Designing an antibody Fv against archaeal ribosomal protein S26e

One arginine stands out in this site: it projects from a target helix and meets both chains of the starting antibody, pairing with two light-chain aspartates. The target is the 30S ribosomal protein S26e from Archaea, or possibly one domain of it.

Target sequence: MGKRRRGRERLETCSNCGRAVPRDKAVEYNKRTHFTTDMKGEENVTYTEFKTVYYCISCAKHRGIFEKKKEQARRRRERDKYG

Starting Fv: VH: EVQLVESGGGLIQPGGSLRLSCVVSGFTISDYDMSWIRQAPGKGLEWVSVIFVPGNTAYADSVKGRFTISRDSSQNTLYLQMNSLRAEDTAVYYCAREDRGINAWGQGTLVTVSS VL: DIQMTQSPSPLSASVGDRVTITCQASQDIDDDLNWYQQKPGKAPKLLIHDATSLQAGVPSRFSGSGSGTDFTFTISSLQPEDIATYYCQQDYSRPDTFGGGTKVEIK

Structure prediction before any mutation:
């Protein structure tokens, strides 16, 4: 009895090497990002946001992504505990 | 012991070509992303190119179309083919291994492009 | 391209002083910032990766902090052997870019 497979794997671009990797074989990570809105006569408005990025397994290892994911999870749990 | 040893630098006229080599030991070259970083005399560091573990490559805009990074896993050697050299390419060229930052560097090879 | 701005440059300090170098990114780079030491005539050496992680064998007087756009590198008690130029570098996106460097001198 095999598992049912999705009909078509989605390809994601590795955020380190730029090669296509199937999403179900990619390592997911939430990276901080921000954007600036330039407005005439106004200060730049900047937001801290997260975007989901993907790494192939080799790149995740060499960029320390697994360690970064552990640290993000730890910090989230500490904030929820006091929050 | 991790070592990276560059060679192939020298004096060349503008428009000329050079091939830099970097022989590595203490690790297998194809197991890491490998880079070339350069430093013009008295200036800061500039990333030039990378070859990723899967074999695909990336280049700084200033060298695209003129420089080609490659590797030979059987020789444990990284290469930089530099064509159409310009005076602004004058620098010490470092071979570099990437593993959570650039954690191993060669001592560099000097390329001087001058009339 | 992501621009990296270091300050101060240069920096003079006495042995035993706390030295602080800052690095500013032109956009949020999460914690994808590395610090290097380069002594005269030598190749750079990685001291800190991912903003805060000290490389093995690097003395504990070196530390890094920050995330997003503002990063700080600290030498808690400057030693004579710490005379060098220090560079920050982002590896958030290609092309990798380096700060302009901070030359640390003993007065």
């Amino acid at each position: 009895m095999g598992k049912r497979r999705r009909g078509r794997e989605r390809l994601e671009t590795c955020s380190n090497c730029g090669r296509a990797v199937p999403r179900d074989k990619a390592v997911e990570y939430n990276k901080r990002t921000h954007f600036t809105t330039d407005m005439k006569g106004e200060e730049n408005v900047t937001y801290t946001e997260f975007k989901t990025v993907y790494y192939c397994i080799s790149c995740a290892k060499h960029r320390g992504i697994f360690e970064k994911k552990k640290e993000q999870a730890r910090r989230r749990r500490e904030r929820d505990k006091y929050g | 012991e991790v070592q990276l040893v560059e060679s192939g630098g020298g004096l060349i006229q503008p428009g000329g070509s050079l091939r830099l080599s970097c022989v590595v030991s203490g690790f297998t070259i194809s197991d890491y992303d490998m880079s070339w970083i350069r430093q013009a005399p008295g200036k800061g560091l500039e990333w030039v190119s990378v070859i990723f573990v899967p074999g695909n490559t990336a280049y700084a805009d200033s060298v695209k179309g003129r420089f080609t990074i490659s590797r030979d896993s059987s020789q444990n050697t990284l290469y930089l083919q530099m064509n159409s050299l310009r005076a602004e390419d004058t620098a010490v060229y470092y071979c570099a291994r990437e593993d959570r930052g650039i954690n191993a560097w060669g001592q560099g090879t000097l390329v001087t492009v001058s009339s | 391209d992501i621009q990296m701005t270091q300050s101060p440059s240069p920096l003079s300090a006495s042995v035993g002083d706390r030295v602080t170098i800052t690095c500013q990114a032109s956009q949020d780079i999460d914690d994808d910032l590395n610090w290097y030491q380069q002594k005269p005539g030598k190749a750079p050496k990685l001291l800190i990766h991912d903003a805060t992680s000290l490389q093995a064998g690097v003395p504990s007087r070196f530390s890094g902090s920050g995330s997003g756009t503002d990063f700080t590198f600290t030498i808690s008690s400057l030693q004579p052997e710490d005379i060098a130029t220090y560079y920050c570098q982002q590896d958030y996106s290609r092309p990798d870019t380096f700060g302009g460097g901070t030359k640390v001198e003993i007065k």

Every structure and binding effect here is computed, and none is measured. Numbering runs sequentially along each chain, without an antibody scheme. Antibody residues are labelled heavy or light, and the baseline is the best design so far.

That arginine is target Arg63. At the start, acidic light-chain loops face it along with target Lys31, Arg32 and Lys68. The heavy chain meets target His62 and Glu67, while CDR-H2 covers target Asn16, Cys17 and Arg19.

1. Should we expect heavy Pro54Ala, in CDR-H2, to boost binding? Result: yes, a boost is predicted. Alanine rests against target Arg19 as proline does, and across the interface light Asp28 gains a hydrogen bond to target His34. Removing the ring may let the loop settle differently, though the local contacts do not explain the gain. The mutation joins the baseline.

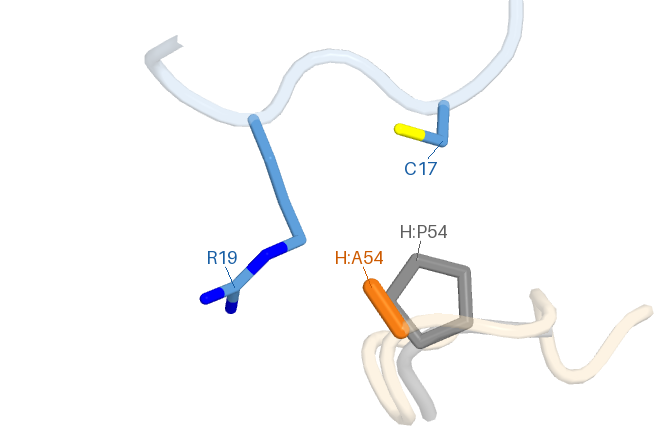
Heavy Pro54Ala, with the old side chain in gray, the new one in orange, and target Cys17 and Arg19 in blue. The close-ups each come from a single predicted structure, whose polar contacts are dashed; the discussion ignores those that don't recur across predictions.

2. Is the effect of light Asp28Ser, Asp30Trp and Asp32Tyr, all in CDR-L1, on predicted affinity positive, negative or null? Result: strongly negative. In the baseline, light Asp28 hydrogen-bonds to target His34, light Asp30 only grazes the target, and light Asp32 forms salt bridges with target Lys31, Arg63 and Lys68. The variant cannot be placed reliably. Losing those bridges is a plausible cause, but this step cannot separate the mutations, and none is kept.

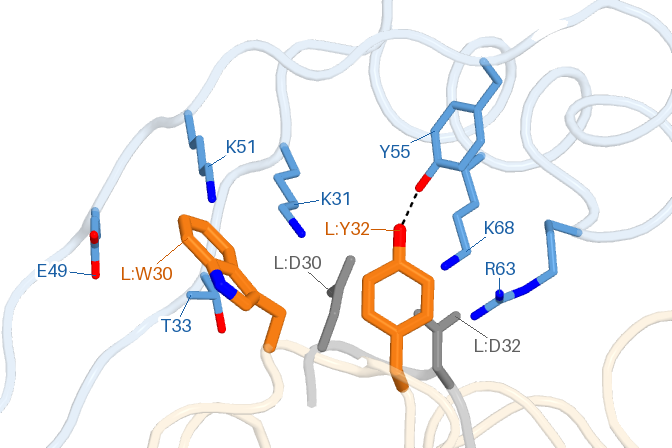
Light Asp32Tyr and Asp30Trp, with target residues including Lys31, Thr33, Arg63 and Lys68.

3. Do heavy Phe52Trp, light Asp28Thr and light Asp30Tyr together weaken or strengthen binding? Result: they strengthen it, by prediction. In CDR-H2, heavy Trp52 retains the packing against target Asn16 and Cys17 and adds a hydrogen bond to the Asn16 backbone. Light Tyr30 lies across target Lys31, Arg32, Thr33 and Lys51, where aspartate hardly makes contact. Light Thr28 gives up the bonds to target His34, while light Tyr92 gains one to target Lys51. Broader aromatic surfaces probably help, but the credit belongs to the group. All three are carried forward.

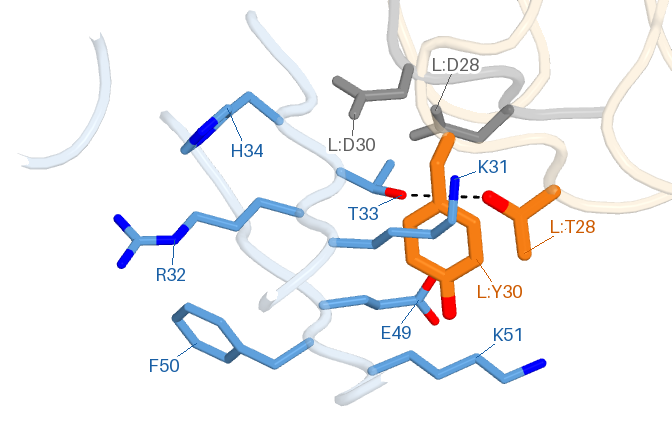
Light Asp30Tyr and Asp28Thr, with target Lys31 to His34 and Glu49 to Lys51.

4. What is the verdict on light Tyr30Leu: tighter, looser or the same binding? Result: much looser in the model. Tyrosine covers target Lys31, Arg32, Thr33 and Lys51, whereas leucine yields no dependable pose. A flat ring can lie along the hydrocarbon stems of lysine and arginine, and a shorter, branched side chain apparently cannot stand in for it here. Tyrosine stays.

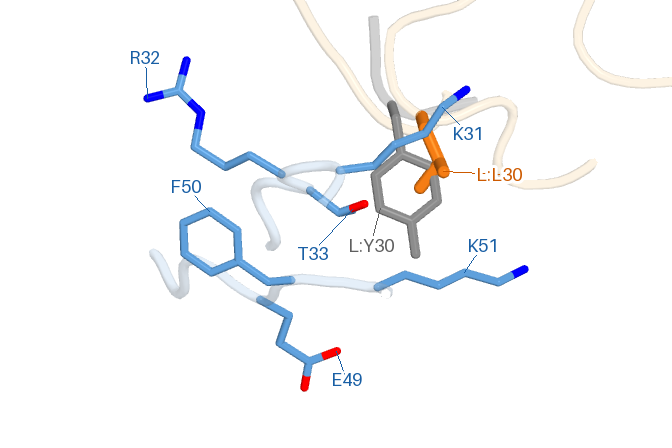
Light Tyr30Leu, with target residues including Lys31, Arg32, Thr33 and Lys51.

5. Does the light Thr28Asp variant outperform the baseline at binding? Result: no, they are predicted to perform alike. Threonine skims target Thr33 and Glu49, while the restored aspartate packs against Thr33 and hydrogen-bonds to it. A new polar contact may only repay the cost of shedding water. The baseline keeps threonine.

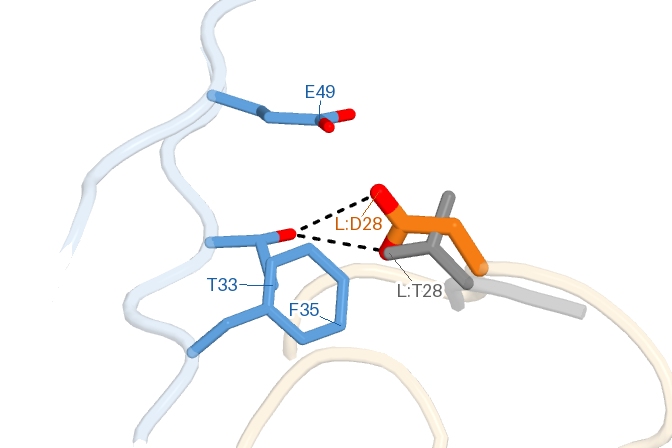
Light Thr28Asp beside target Thr33, Phe35 and Glu49.

6. Should we expect light Asp91Ser, in CDR-L3, to boost binding? Result: no, expect essentially no change. The salt bridge and packing with target Arg63 disappear, but the backbone hydrogen bond remains and serine adds its own. That exchange seems sufficient, perhaps because light Asp32 already offers the arginine a negative charge. Aspartate is retained.

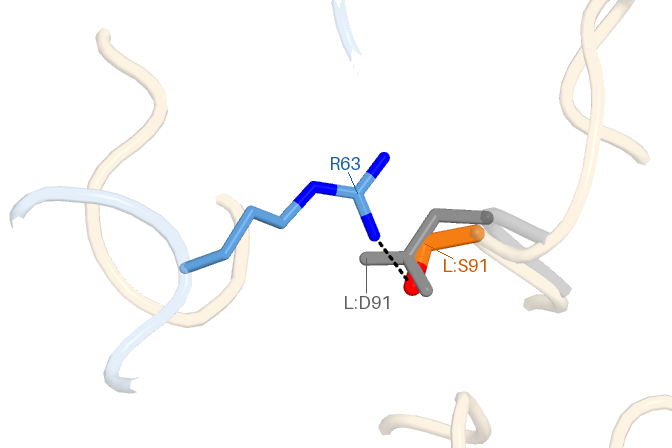
Light Asp91Ser beside target Arg63.

7. Is the effect of light Tyr30Arg on computed affinity positive, negative or null? Result: negative, by a wide margin. Tyrosine's packing on the target strands gives way to an uncertain arrangement. Arginine would bring positive charge close to target Lys31, Arg32 and Lys51. Repulsion may contribute, but neutral leucine also fares badly, so loss of the tyrosine ring is the likelier shared cause. The baseline stands.

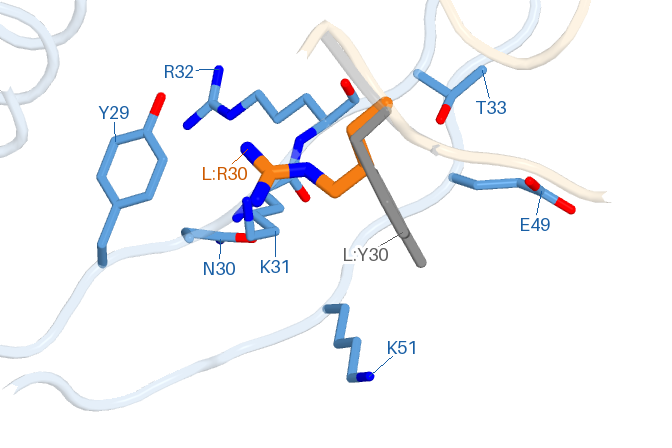
Light Tyr30Arg laid onto the earlier design's pose, with target residues including Lys31, Arg32 and Lys51.

8. Does heavy Tyr32Ala, in CDR-H1, weaken or strengthen binding? Result: it strengthens predicted binding. Tyrosine packs against target His62, which alanine scarcely reaches. Neighbouring heavy Asp33, however, leaves its hydrogen bond with target Asn16 to pack against His62 and hydrogen-bond there. Removing bulk may allow a better polar partner to approach the histidine. Alanine enters the baseline.

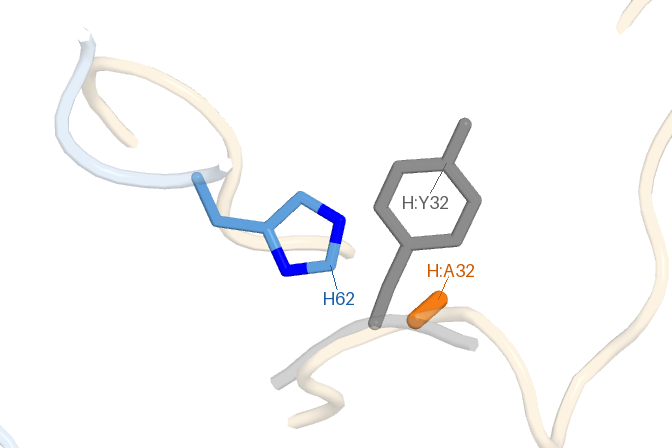
Heavy Tyr32Ala beside target His62.

9. What is the verdict on heavy Asp31Leu, heavy Asp99Gly and light Tyr30His: tighter, looser or the same? Result: looser, as modelled. Heavy position 31 keeps its backbone hydrogen bond to target His62. In CDR-H3, heavy Gly99 loses most of aspartate's packing on that histidine. Light His30 still lies against target Lys31 and hydrogen-bonds to Thr33, but no longer covers Arg32 or Lys51. Either loss of packing could matter, and this step cannot apportion the decline. None of the mutations is kept.

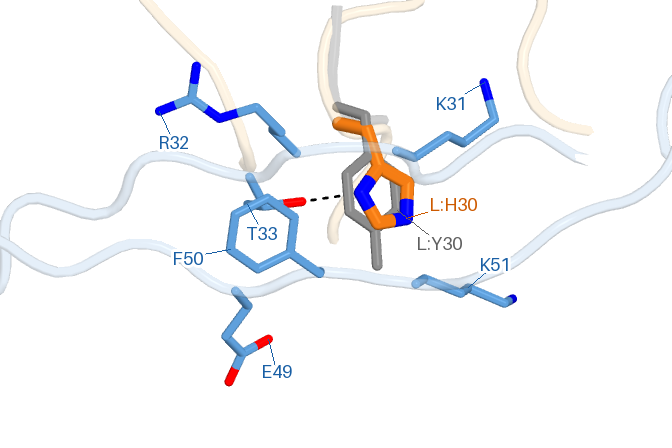
Light Tyr30His, with target residues including Lys31, Arg32, Thr33 and Lys51.

10. Does the heavy Trp52Leu variant outperform the baseline? Result: no, it is predicted to underperform badly. Tryptophan spans target Asn16 and Cys17, while leucine reaches only Cys17. The surroundings shift too: heavy Asp33 regains its bond to target Asn16, heavy Val53 meets target His62, and the heavy Ala54 backbone bonds to target Arg19, against which heavy Asn56 no longer packs. These gains apparently cannot replace the broad indole surface. Tryptophan stays.

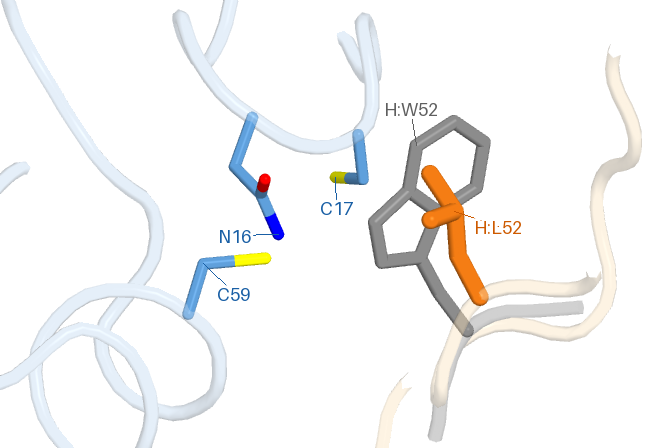
Heavy Trp52Leu beside target Asn16, Cys17 and Cys59.

11. Should we expect heavy Asn56Ser, in CDR-H2, to boost binding? Result: no, expect about the same. Asparagine hydrogen-bonds to the backbone of target Cys17 and leans on Arg19, whereas the shorter serine merely brushes Cys17. Those contacts seem to contribute little overall. The baseline is unchanged.

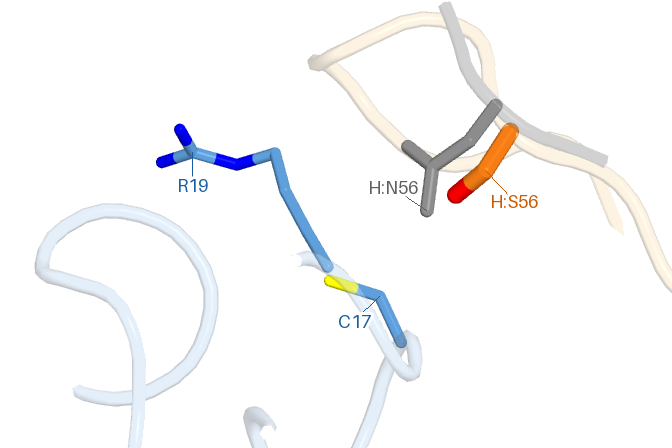
Heavy Asn56Ser beside target Cys17 and Arg19.

12. Is the effect of heavy Val53Ser, light Asp32Leu and light Asp50Lys on modelled affinity positive, negative or null? Result: sharply negative. In the baseline, heavy Val53 has only marginal contact with target Ser58 and His62. Light Asp32 pairs with target Lys31, Arg63 and Lys68, and light Asp50, in CDR-L2, also pairs with Lys68. No trustworthy pose emerges for the variant. Removing one negative charge and reversing another beside this basic cluster is the likely trouble, although neither change is tested alone. All three are dropped.

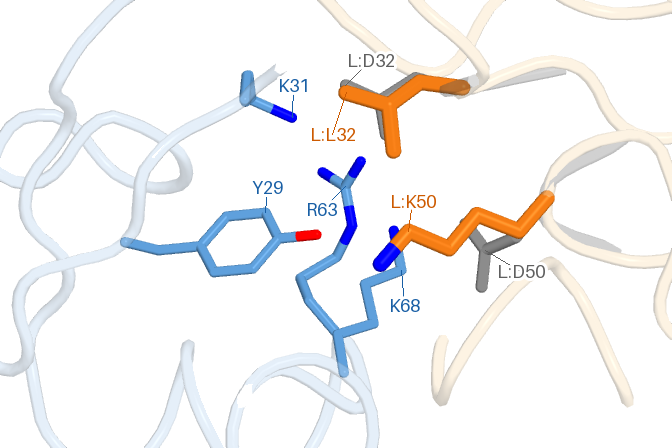
Light Asp32Leu and Asp50Lys laid onto the earlier design's pose, with target Tyr29, Lys31, Arg63 and Lys68.

13. Does light Asp32Tyr alone weaken or strengthen binding? Result: it greatly weakens predicted binding. Aspartate's small carboxylate links target Lys31, Arg63 and Lys68; with tyrosine, the complex is too uncertain to assign contacts. Lost charge, added bulk or both could be responsible. This mutation could by itself account for the decline in step 2, though that does not clear its companions there. Aspartate remains.

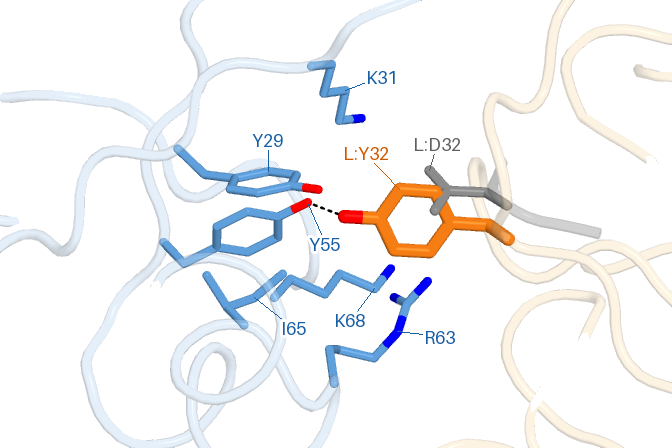
Light Asp32Tyr, with target residues including Lys31, Arg63 and Lys68.

14. What is the verdict on heavy Ala54Ser: tighter, looser or the same? Result: about the same, by computation. Serine makes only glancing contact with target Cys17 and Arg19, and the packing of both alanine and heavy Asn56 against Arg19 is lost. Meanwhile, heavy Val53 meets target Ser58, light Tyr30 reaches target Glu49, and light framework Ser67 bonds to the target His34 backbone. Gains and losses may cancel. Alanine is retained.

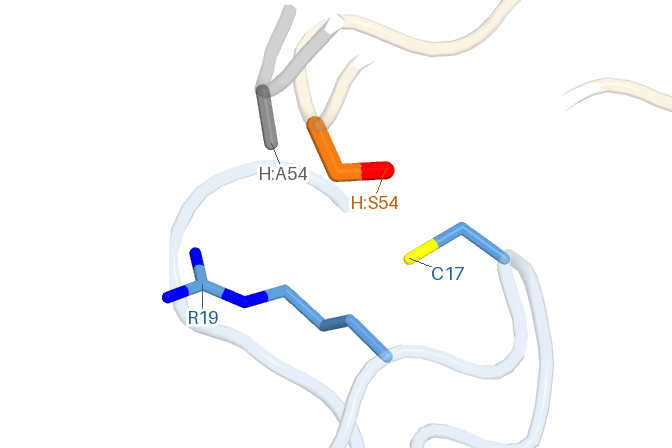
Heavy Ala54Ser beside target Cys17 and Arg19.

15. Does the variant with heavy Arg100Thr, light Tyr30Val and light Asp91Trp outperform the baseline? Result: no, it falls far short in the prediction. In the baseline, heavy Arg100 of CDR-H3 bonds backbone to backbone with target His62, lies against Arg63 and Gly64, and forms a salt bridge with Glu67. Light Tyr30 covers the target strands, and light Asp91 pairs with target Arg63. The variant has no credible pose. Losing tyrosine might suffice, given steps 4 and 7, so the separate worth of heavy Arg100 is unknown. The baseline holds.

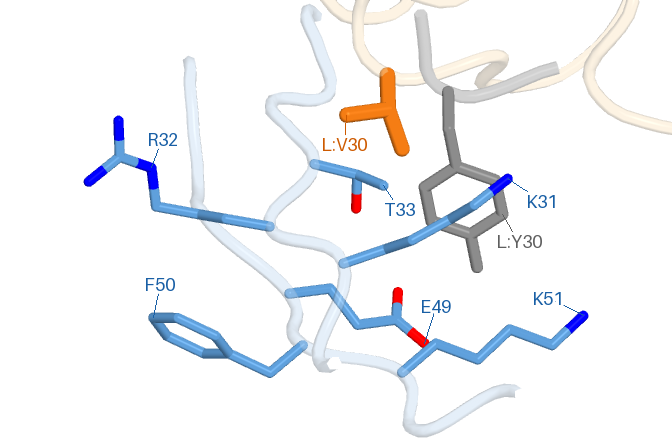
Light Tyr30Val, with target Lys31 to Thr33 and Glu49 to Lys51.

The best design overall is the one from step 8, carrying heavy Tyr32Ala, Phe52Trp and Pro54Ala with light Asp28Thr and Asp30Tyr. Its interface is modelled with confidence, and it is predicted to bind far better than the start.

Final Fv: VH: EVQLVESGGGLIQPGGSLRLSCVVSGFTISDADMSWIRQAPGKGLEWVSVIWVAGNTAYADSVKGRFTISRDSSQNTLYLQMNSLRAEDTAVYYCAREDRGINAWGQGTLVTVSS VL: DIQMTQSPSPLSASVGDRVTITCQASQTIYDDLNWYQQKPGKAPKLLIHDATSLQAGVPSRFSGSGSGTDFTFTISSLQPEDIATYYCQQDYSRPDTFGGGTKVEIK

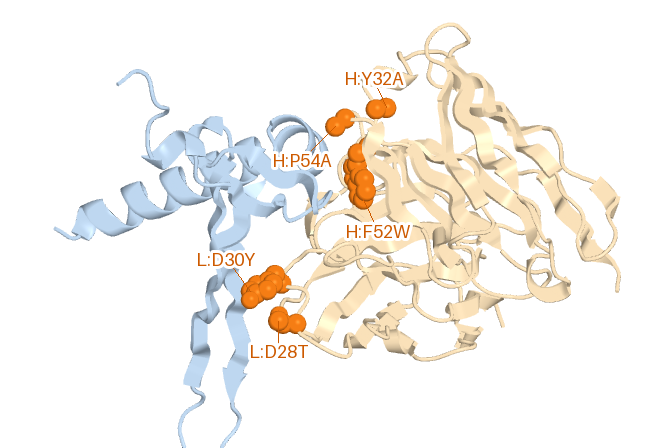
The final complex, with the target in pale blue, the antibody in pale orange, and side chains that differ from the start as orange spheres.

So what does this target want from a binder? The predictions favor two aromatic surfaces and an acidic centre: tyrosine at light 30 across target Lys31, Arg32, Thr33 and Lys51; tryptophan at heavy 52 over target Asn16 and Cys17; and aspartate at light 32 among target Lys31, Arg63 and Lys68. Single mutations support each. Light Asp31, light Asp50 and heavy Arg100 supply further salt bridges whose individual value is untested.

The predictions also favor small side chains in two places: alanine over tyrosine at heavy 32, where heavy Asp33 then engages target His62, and alanine or serine over proline at heavy 54. They tolerate threonine or aspartate at light 28, aspartate or serine at light 91, and asparagine or serine at heavy 56. They disfavor leucine at either aromatic position, arginine at light 30, tyrosine at light 32 and, probably, stripping away the negative charge that faces target Lys68.